The target is a DUF3617 domain-containing protein from Sphingomonas.

Target sequence: MRRILLVAAAALPLGGCQSAAEKQAAETGEIHATDVDSAQVTRLMKAAREKTALKPGLWRLQIAIQSAELGDVSPDVRAAQDEAIRKQARDTTACRTEKELKPLDLEQLEKAAGTCRFARYELAGGRIDADITCKKEGAPATHIRAAGTSSPTGFDILLSQQNGLKGQPGYLAFKVQATGKRLGECAAAG

Starting minibinder: MSEEKKKLKKAYKILGTGIFFFAMEFPLDAETATDLYEDLLKIIGYEDIEEFVEEFKEFLEELFS

Computed backbone of the complex, before any changes:
Amino acid sequence: MRRILLVAAAALPLGGCQSAAEKQAAETGEIHATDVDSAQVTRLMKAAREKTALKPGLWRLQIAIQSAELGDVSPDVRAAQDEAIRKQARDTTACRTEKELKPLDLEQLEKAAGTCRFARYELAGGRIDADITCKKEGAPATHIRAAGTSSPTGFDILLSQQNGLKGQPGYLAFKVQATGKRLGECAAAG
Amino acid sequence: MSEEKKKLKKAYKILGTGIFFFAMEFPLDAETATDLYEDLLKIIGYEDIEEFVEEFKEFLEELFS
Repeated sequence: MRRILLVAAAALPLGGCQSAAEKQAAETGEIHATDVDSAQVTRLMKAAREKTALKPGLWRLQIAIQSAELGDVSPDVRAAQDEAIRKQARDTTACRTEKELKPLDLEQLEKAAGTCRFARYELAGGRIDADITCKKEGAPATHIRAAGTSSPTGFDILLSQQNGLKGQPGYLAFKVQATGKRLGECAAAG
Repeated sequence: MSEEKKKLKKAYKILGTGIFFFAMEFPLDAETATDLYEDLLKIIGYEDIEEFVEEFKEFLEELFS
């Protein structure tokens, strides 16, 4: 009984309620997390924001699908898919504000994908490596990997997604390369 | 909505999960993210996708508002 009271009293310590990992993220911008949920990653991303946030300004985005696979298809269908992939690259330039660049709550991902668990979320030395599995009742598990470089002025990320397992119903896989580069200030509005 | 259509709707939403994650982590504008989603659906050969593309766009626009 005395230990229960001490635990309750210890729940009042140290204003801020910030974990050691969150404090490291705030001080260094680095995240080194394994086997965590989306709420924990959201807290770490928010803590790291001052060091890692993308800068507002004029951004060039280059997006290209690298591969897409849906079950077994004939060689002719696969060749047509490969040709379409080679032709679909996109290159856009847009002004991005601080509000538009603010990281969103990753728990919103769970509304679409179900419960998510991060085997890894690493952000350090200008590199990011996120490895996520999400499960929604009645659907194949979704595995997402996002890895590459990331800084306040640029990123170069390979996004990989796999739904289900190859050879099973509902299997789907794709890879997208995404590159962003801050070009400078947006044009003055006057 | 038929059971087959309900299964397709769930599958199309799950397809968009990584694009949602990417848009949330490295904010894409809603138009670019929607175009990528549509390109993926077309490349894998899904048909009758217009409803799902519009629903995806509306979700992103609400999310970014």

Every structure and every change in binding described here is a computed prediction, not a measurement.

What happens when the binder's second helix takes T32I and L40V?

Prediction: Predicted binding is essentially unchanged, and the starting design remains the incumbent, the best so far. The binder's Val40 is shorter than leucine but still rests on the target's strand residues Ile65 and Phe174. Binder residue 32 only grazes the target, whether threonine or isoleucine, so the interface probably notices little difference.

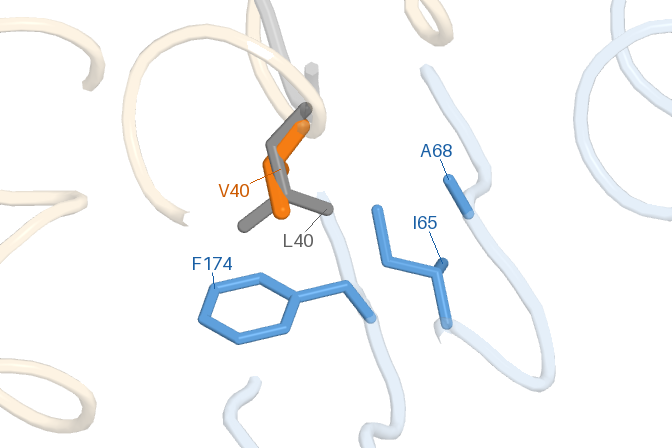
L40V beside target Ile65, Ala68 and Phe174, with the old side chain gray, the new one orange and target residues blue. Here and below, any dashes link polar atoms that lie close in one sampled model; the description keeps to bonds found in a majority of the models.

How does the binder fare with F20W, F26L and L40K?

Prediction: This mutant comes out far behind in the prediction. It has no reliable bound arrangement, so only the old contacts offer clues. The binder's Phe20 lies against target Leu109 and Ala112, its Phe26 against target Ile128, Phe155 and Ile157, and its Leu40 against target Ile65 and Phe174. Added bulk, lost aromatic surface or a charge on a greasy patch could each be responsible.

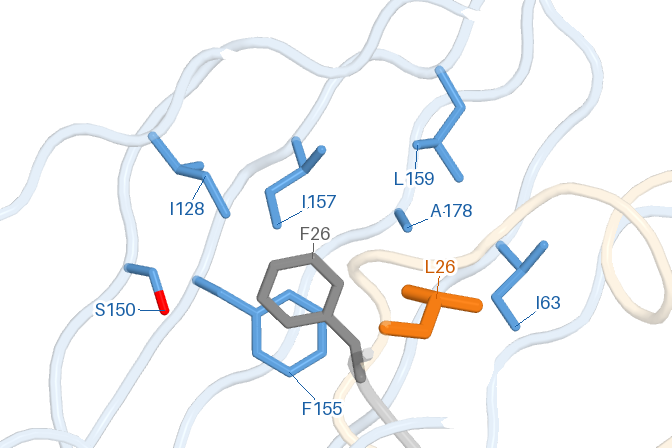
F26L among target residues including Ile128, Phe155 and Ile157.

What about D29N in the binder's loop, with L40I and I43F in its second helix?

Prediction: Predicted binding is weaker. Binder residue 29 still just brushes target Arg96, and Ile40 keeps leucine's partners. The binder's Phe43 retains target Ile65, Gln81, Ala84 and Ile85 and adds Ala68, while its Met24 leaves target Leu109. The ring may fit less comfortably, but the contacts give no clear explanation.

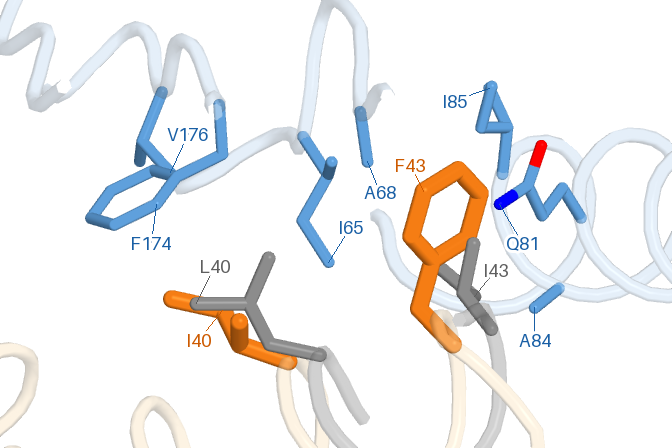
I43F and L40I with target Ile65, Gln81, Ala84, Ile85 and Phe174.

Where do M24E and I43L leave the binder?

Prediction: The pair is computed to be unfavorable. In the binder's first helix, Met24 spans target Leu104, Leu106, Gln108 and Leu109, whereas Glu24 keeps only Leu104. A carboxylate plausibly suits these leucines poorly. The binder's Leu43 preserves most of isoleucine's packing and hydrogen-bonds to target Gln81 through the backbone, though it cannot be cleared of blame.

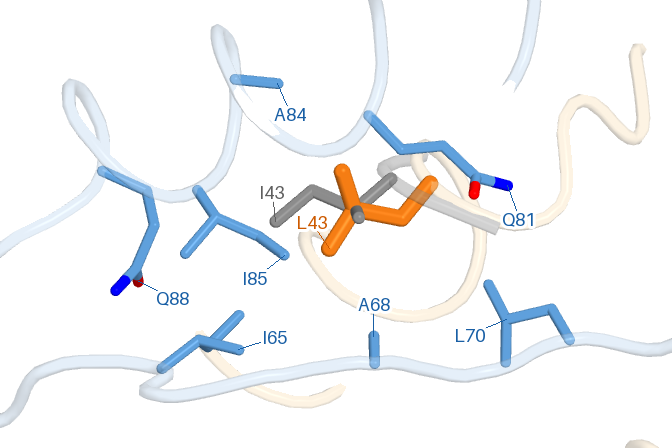
I43L near target Ile65, Gln81, Ala84 and Ile85.

What follows from K7L and L15A, both in the binder's first helix?

Prediction: Predicted binding is much stronger, and this mutant becomes the incumbent. The binder's Leu7 skims target Pro169 and Gly170, where lysine makes no lasting contact. Its Ala15 gives up leucine's packing on target Leu172 and Phe174 and the backbone hydrogen bond to Gln161. Elsewhere, binder Leu28 settles onto target Leu61 and Ile63. A smaller residue 15 may let the helix seat better, although neither mutation is tested alone.

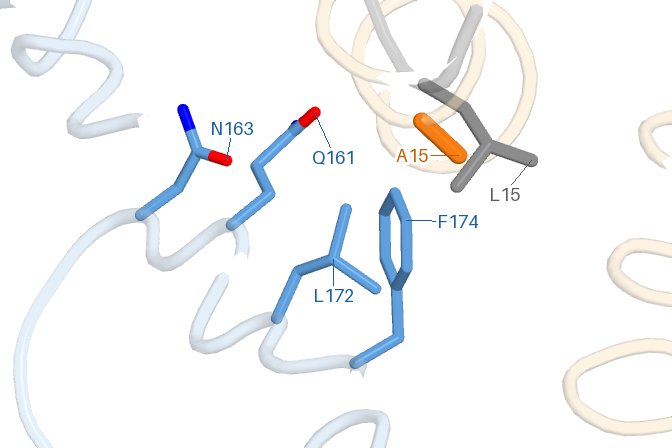
L15A facing target Gln161, Leu172 and Phe174.

How do L36V and E47P affect this new incumbent?

Prediction: The mutant falls behind in the prediction. In the binder's second helix, Val36 holds target Ile63 and Ile65 but no longer reaches Val176, and binder Leu40 slips off target Ile65. Leucine's length seems useful on these strands. Binder loop residue 47 stays clear of the target, though proline could alter the backbone.

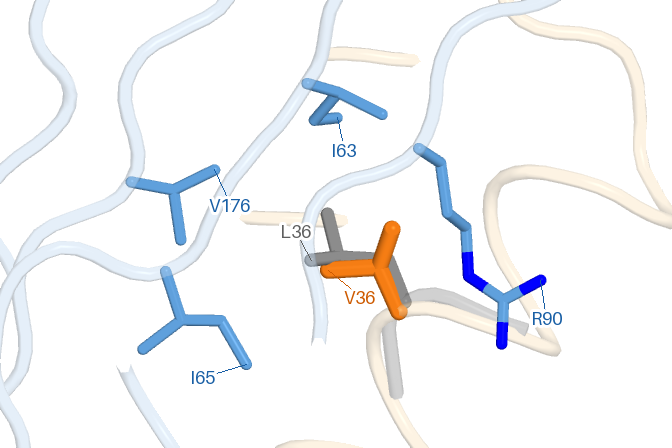
L36V against target Ile63, Ile65 and Val176.

What if the binder carries F21Y and I43E?

Prediction: These mutations are computed to be strongly unfavorable. The binder's Tyr21 stays among target Leu106, Leu109 and Ile132 but loses Ile144. Its Glu43 keeps target Ala84 and Ile85 while losing Ile65 and Gln81. Both mutations put polar groups into largely nonpolar surroundings, where shedding water is probably costly.

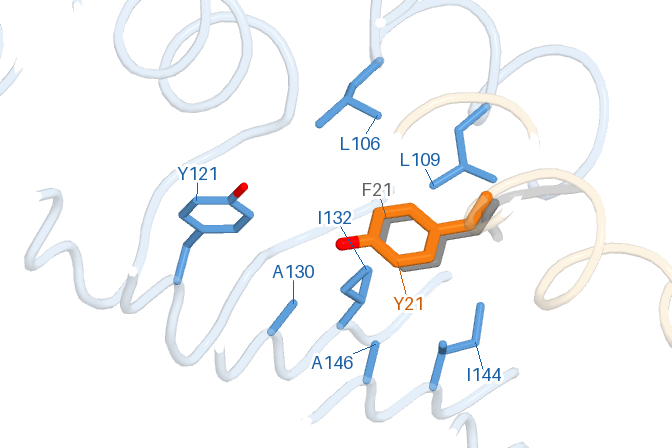
F21Y surrounded by target Leu106, Leu109, Ile132 and Ile144.

What is the effect of I19F in the binder's first helix and I44L in its second?

Prediction: The predicted binding weakens. The binder's Phe19 adds target Val176 to Phe174, and its Leu44 adds target Glu69 to Ala68 and Leu70. Yet binder Phe21 loses target Leu106 and Leu109, and binder Glu25 loses its hydrogen bond to target Tyr121. The local gains may come at the price of shifting the first helix.

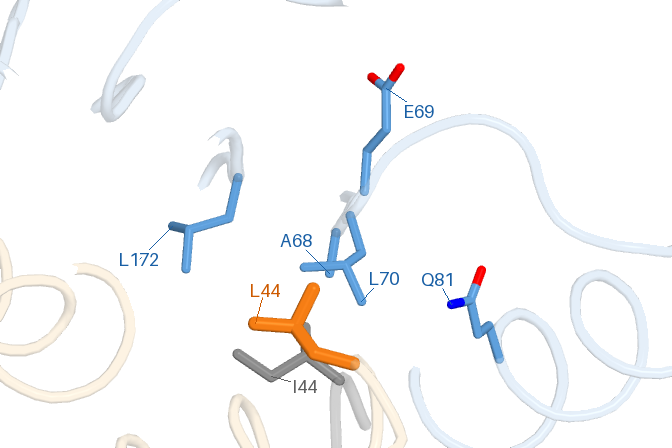
I44L alongside target Ala68, Glu69 and Leu70.

How does a mutant with A11S, E25V and F64Q compare?

Prediction: It comes out ahead in the prediction and takes over as incumbent. In the binder's first helix, Ala11 touches target Leu70, while Ser11 hydrogen-bonds to target Asn163 and the backbone of Gly170. The binder's Val25 trades glutamate's hydrogen bond with target Tyr121 for packing on Met45 and Leu106. Its Gln64, in the third helix, only grazes target Leu104. A hydroxyl with polar partners and a valine with greasy ones both seem well matched, but the credit cannot be divided.

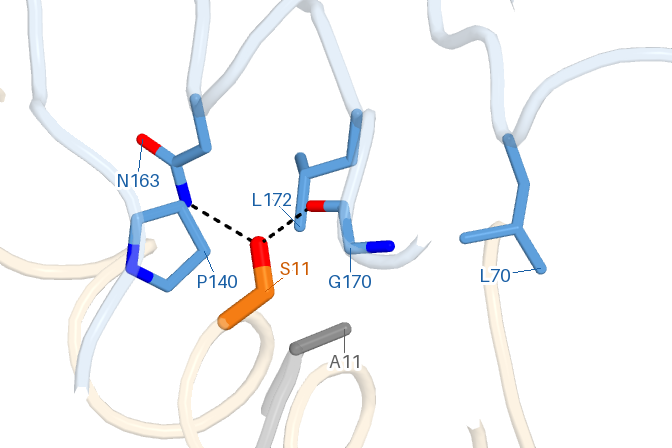
A11S with target Pro140, Asn163 and Gly170.

What do G18N and M24G do in the binder's first helix?

Prediction: Predicted binding is far weaker. The binder's Gly18 makes a backbone hydrogen bond to target Gln161. Asn18 also bonds to that residue and touches Ile144, but binder Ile14 loses its hold on target Pro140, Gln161 and Asn163, as though the helix were pushed aside. The binder's Gly24 forfeits methionine's packing and its backbone hydrogen bond with target Leu104, and may also loosen the helix.

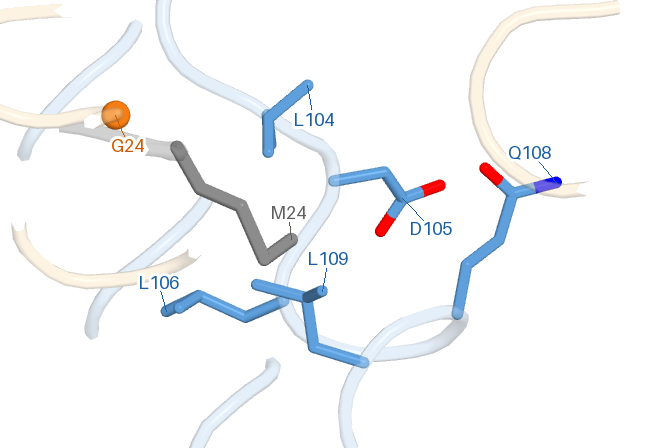
M24G opposite target Leu104, Leu106, Gln108 and Leu109.

And what of T17I, G18I and F20Y along the same helix?

Prediction: The combination is computed to be highly unfavorable. The binder's Ile18 meets target Ile144, Leu159 and Gln161 but lacks glycine's hydrogen bond. Its Ile17 abandons threonine's site at target Ala113, Thr142 and Ile144 for Ala112, which binder residue 20, now tyrosine, no longer touches. Asparagine and isoleucine at binder position 18 both accompany large predicted losses, suggesting little room for a side chain.

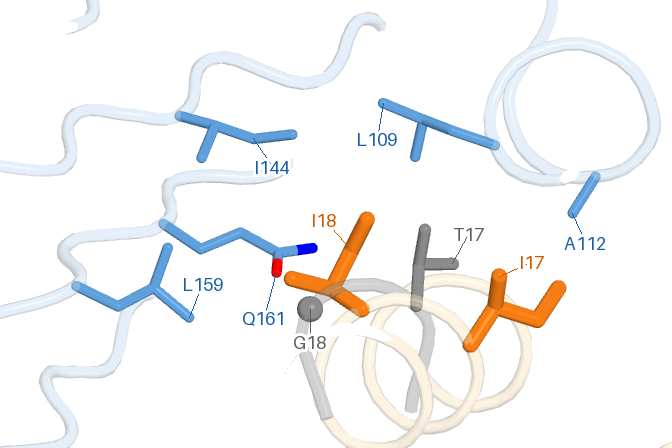
T17I and G18I near target Ala112, Ile144, Leu159 and Gln161, with the old binder laid onto the new pose.

What comes of I14L in the binder's first helix and P27G in the loop after it?

Prediction: Predicted binding is stronger, making this mutant the incumbent. The binder's Leu14 moves from target Ala139, Pro140 and Asn163 to Ala113, keeping the backbone hydrogen bond to Gln161. Its Gly27 gives up proline's contact with target Leu101, but the backbones of binder Phe26 and Gly27 both gain hydrogen bonds to target Arg96. Glycine's flexibility may permit this, though Leu14 could matter as much.

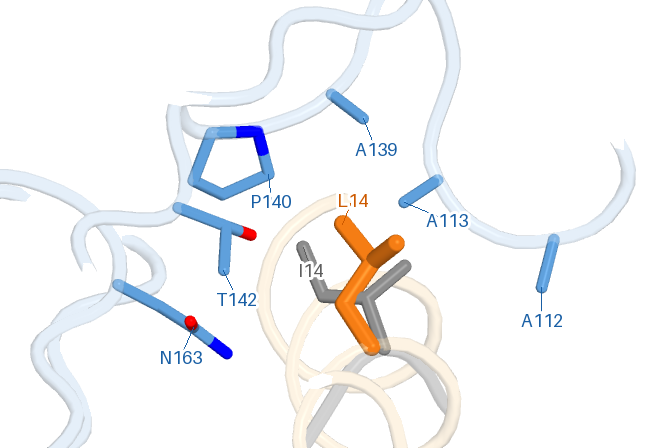
I14L between target Ala113, Ala139, Pro140 and Asn163.

How does the binder's first helix respond to L8V and F22L?

Prediction: The mutant comes out about level in the prediction. The binder's Val8 leaves target Leu70, and its Leu22 exchanges the ring's contacts with target Phe155, Ile157 and Ala178 for Leu159. Meanwhile binder Met24 regains target Gln108 and Leu109, so losses and gains may cancel. The incumbent stays.

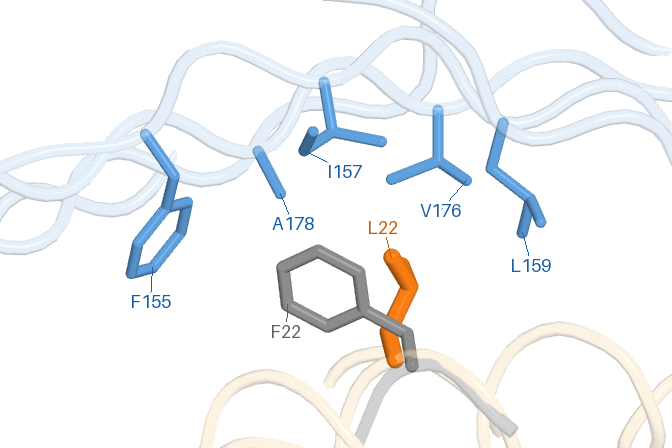
F22L over target Phe155, Ile157, Leu159 and Ala178.

What happens with T17S in the binder's first helix and D39N in its second?

Prediction: The pair is computed to be roughly neutral and is not kept. Lacking threonine's methyl, the binder's Ser17 only brushes target Leu109, Ala113, Thr142 and Ile144. Its uncharged Asn39 stays on target Gln88 but loses the salt bridge to Arg90. Neither the methyl nor that salt bridge appears essential.

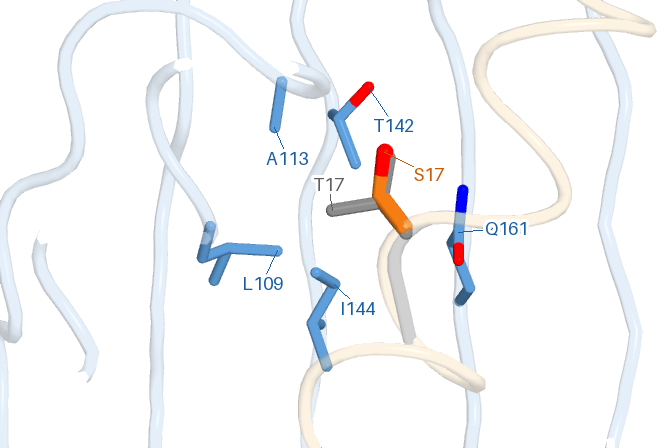
T17S next to target Leu109, Ala113, Thr142 and Ile144.

Where does the binder stand with L28V and D29P in its loop?

Prediction: Predicted binding hardly moves, and the incumbent holds. The binder's Val28 loosens leucine's contact with target Ile63, and its Pro29 just skims target Leu61, where aspartate has no steady partner. These side chains probably contribute little.

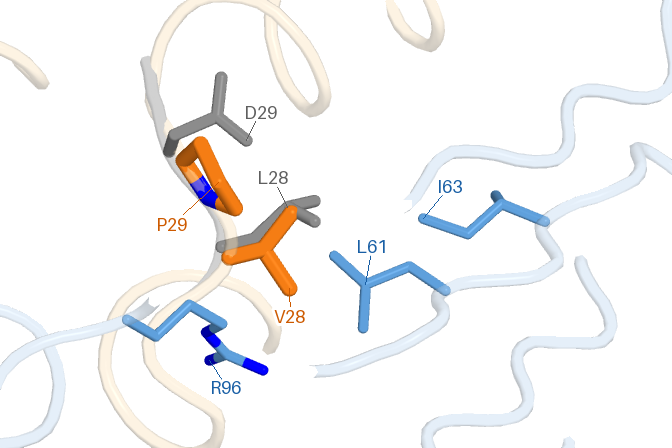
L28V and D29P near target Leu61, Ile63 and Arg96.

The best design overall carries K7L, A11S, I14L, L15A, E25V, P27G and F64Q. Its interface is modelled with confidence, and its predicted binding is much stronger than the starting design's.

Final sequence: MSEEKKLLKKSYKLAGTGIFFFAMVFGLDAETATDLYEDLLKIIGYEDIEEFVEEFKEFLEELQS

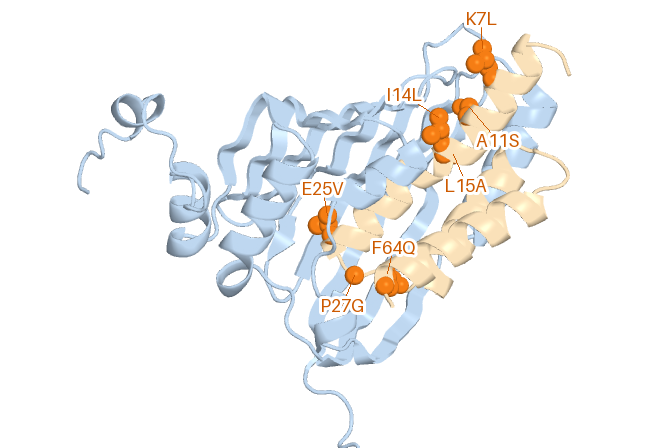
The final complex, with the target pale blue, the binder pale orange and side chains that differ from the start as orange spheres.

So what does this target want? The predictions favor a close-fitting first helix with nonpolar anchors, though the evidence comes from grouped mutations. The binder's Phe21 sits among target Leu106, Leu109, Phe118 and Ile132, its Met24 on target Leu104 and Leu106, and its Phe26 on target Ile128, Phe155 and Ile157. In the second helix, binder Leu36, Leu40 and Ile43 cover the target's strands around Ile63, Ile65 and Phe174, with valine tolerated at 40.

The favored binder is small at 15, has glycine at 18 and 27, and keeps leucine at 7 and 14 and valine at 25. Its polar groups have ready partners: Ser11 with target Asn163 and Gly170, and backbone with target Gln161 and Arg96. The predictions argue against charges at binder positions 24, 40 and 43, a hydroxyl on the ring at 21, larger residues at 18 to 20, and shortening 24, 26 or 36.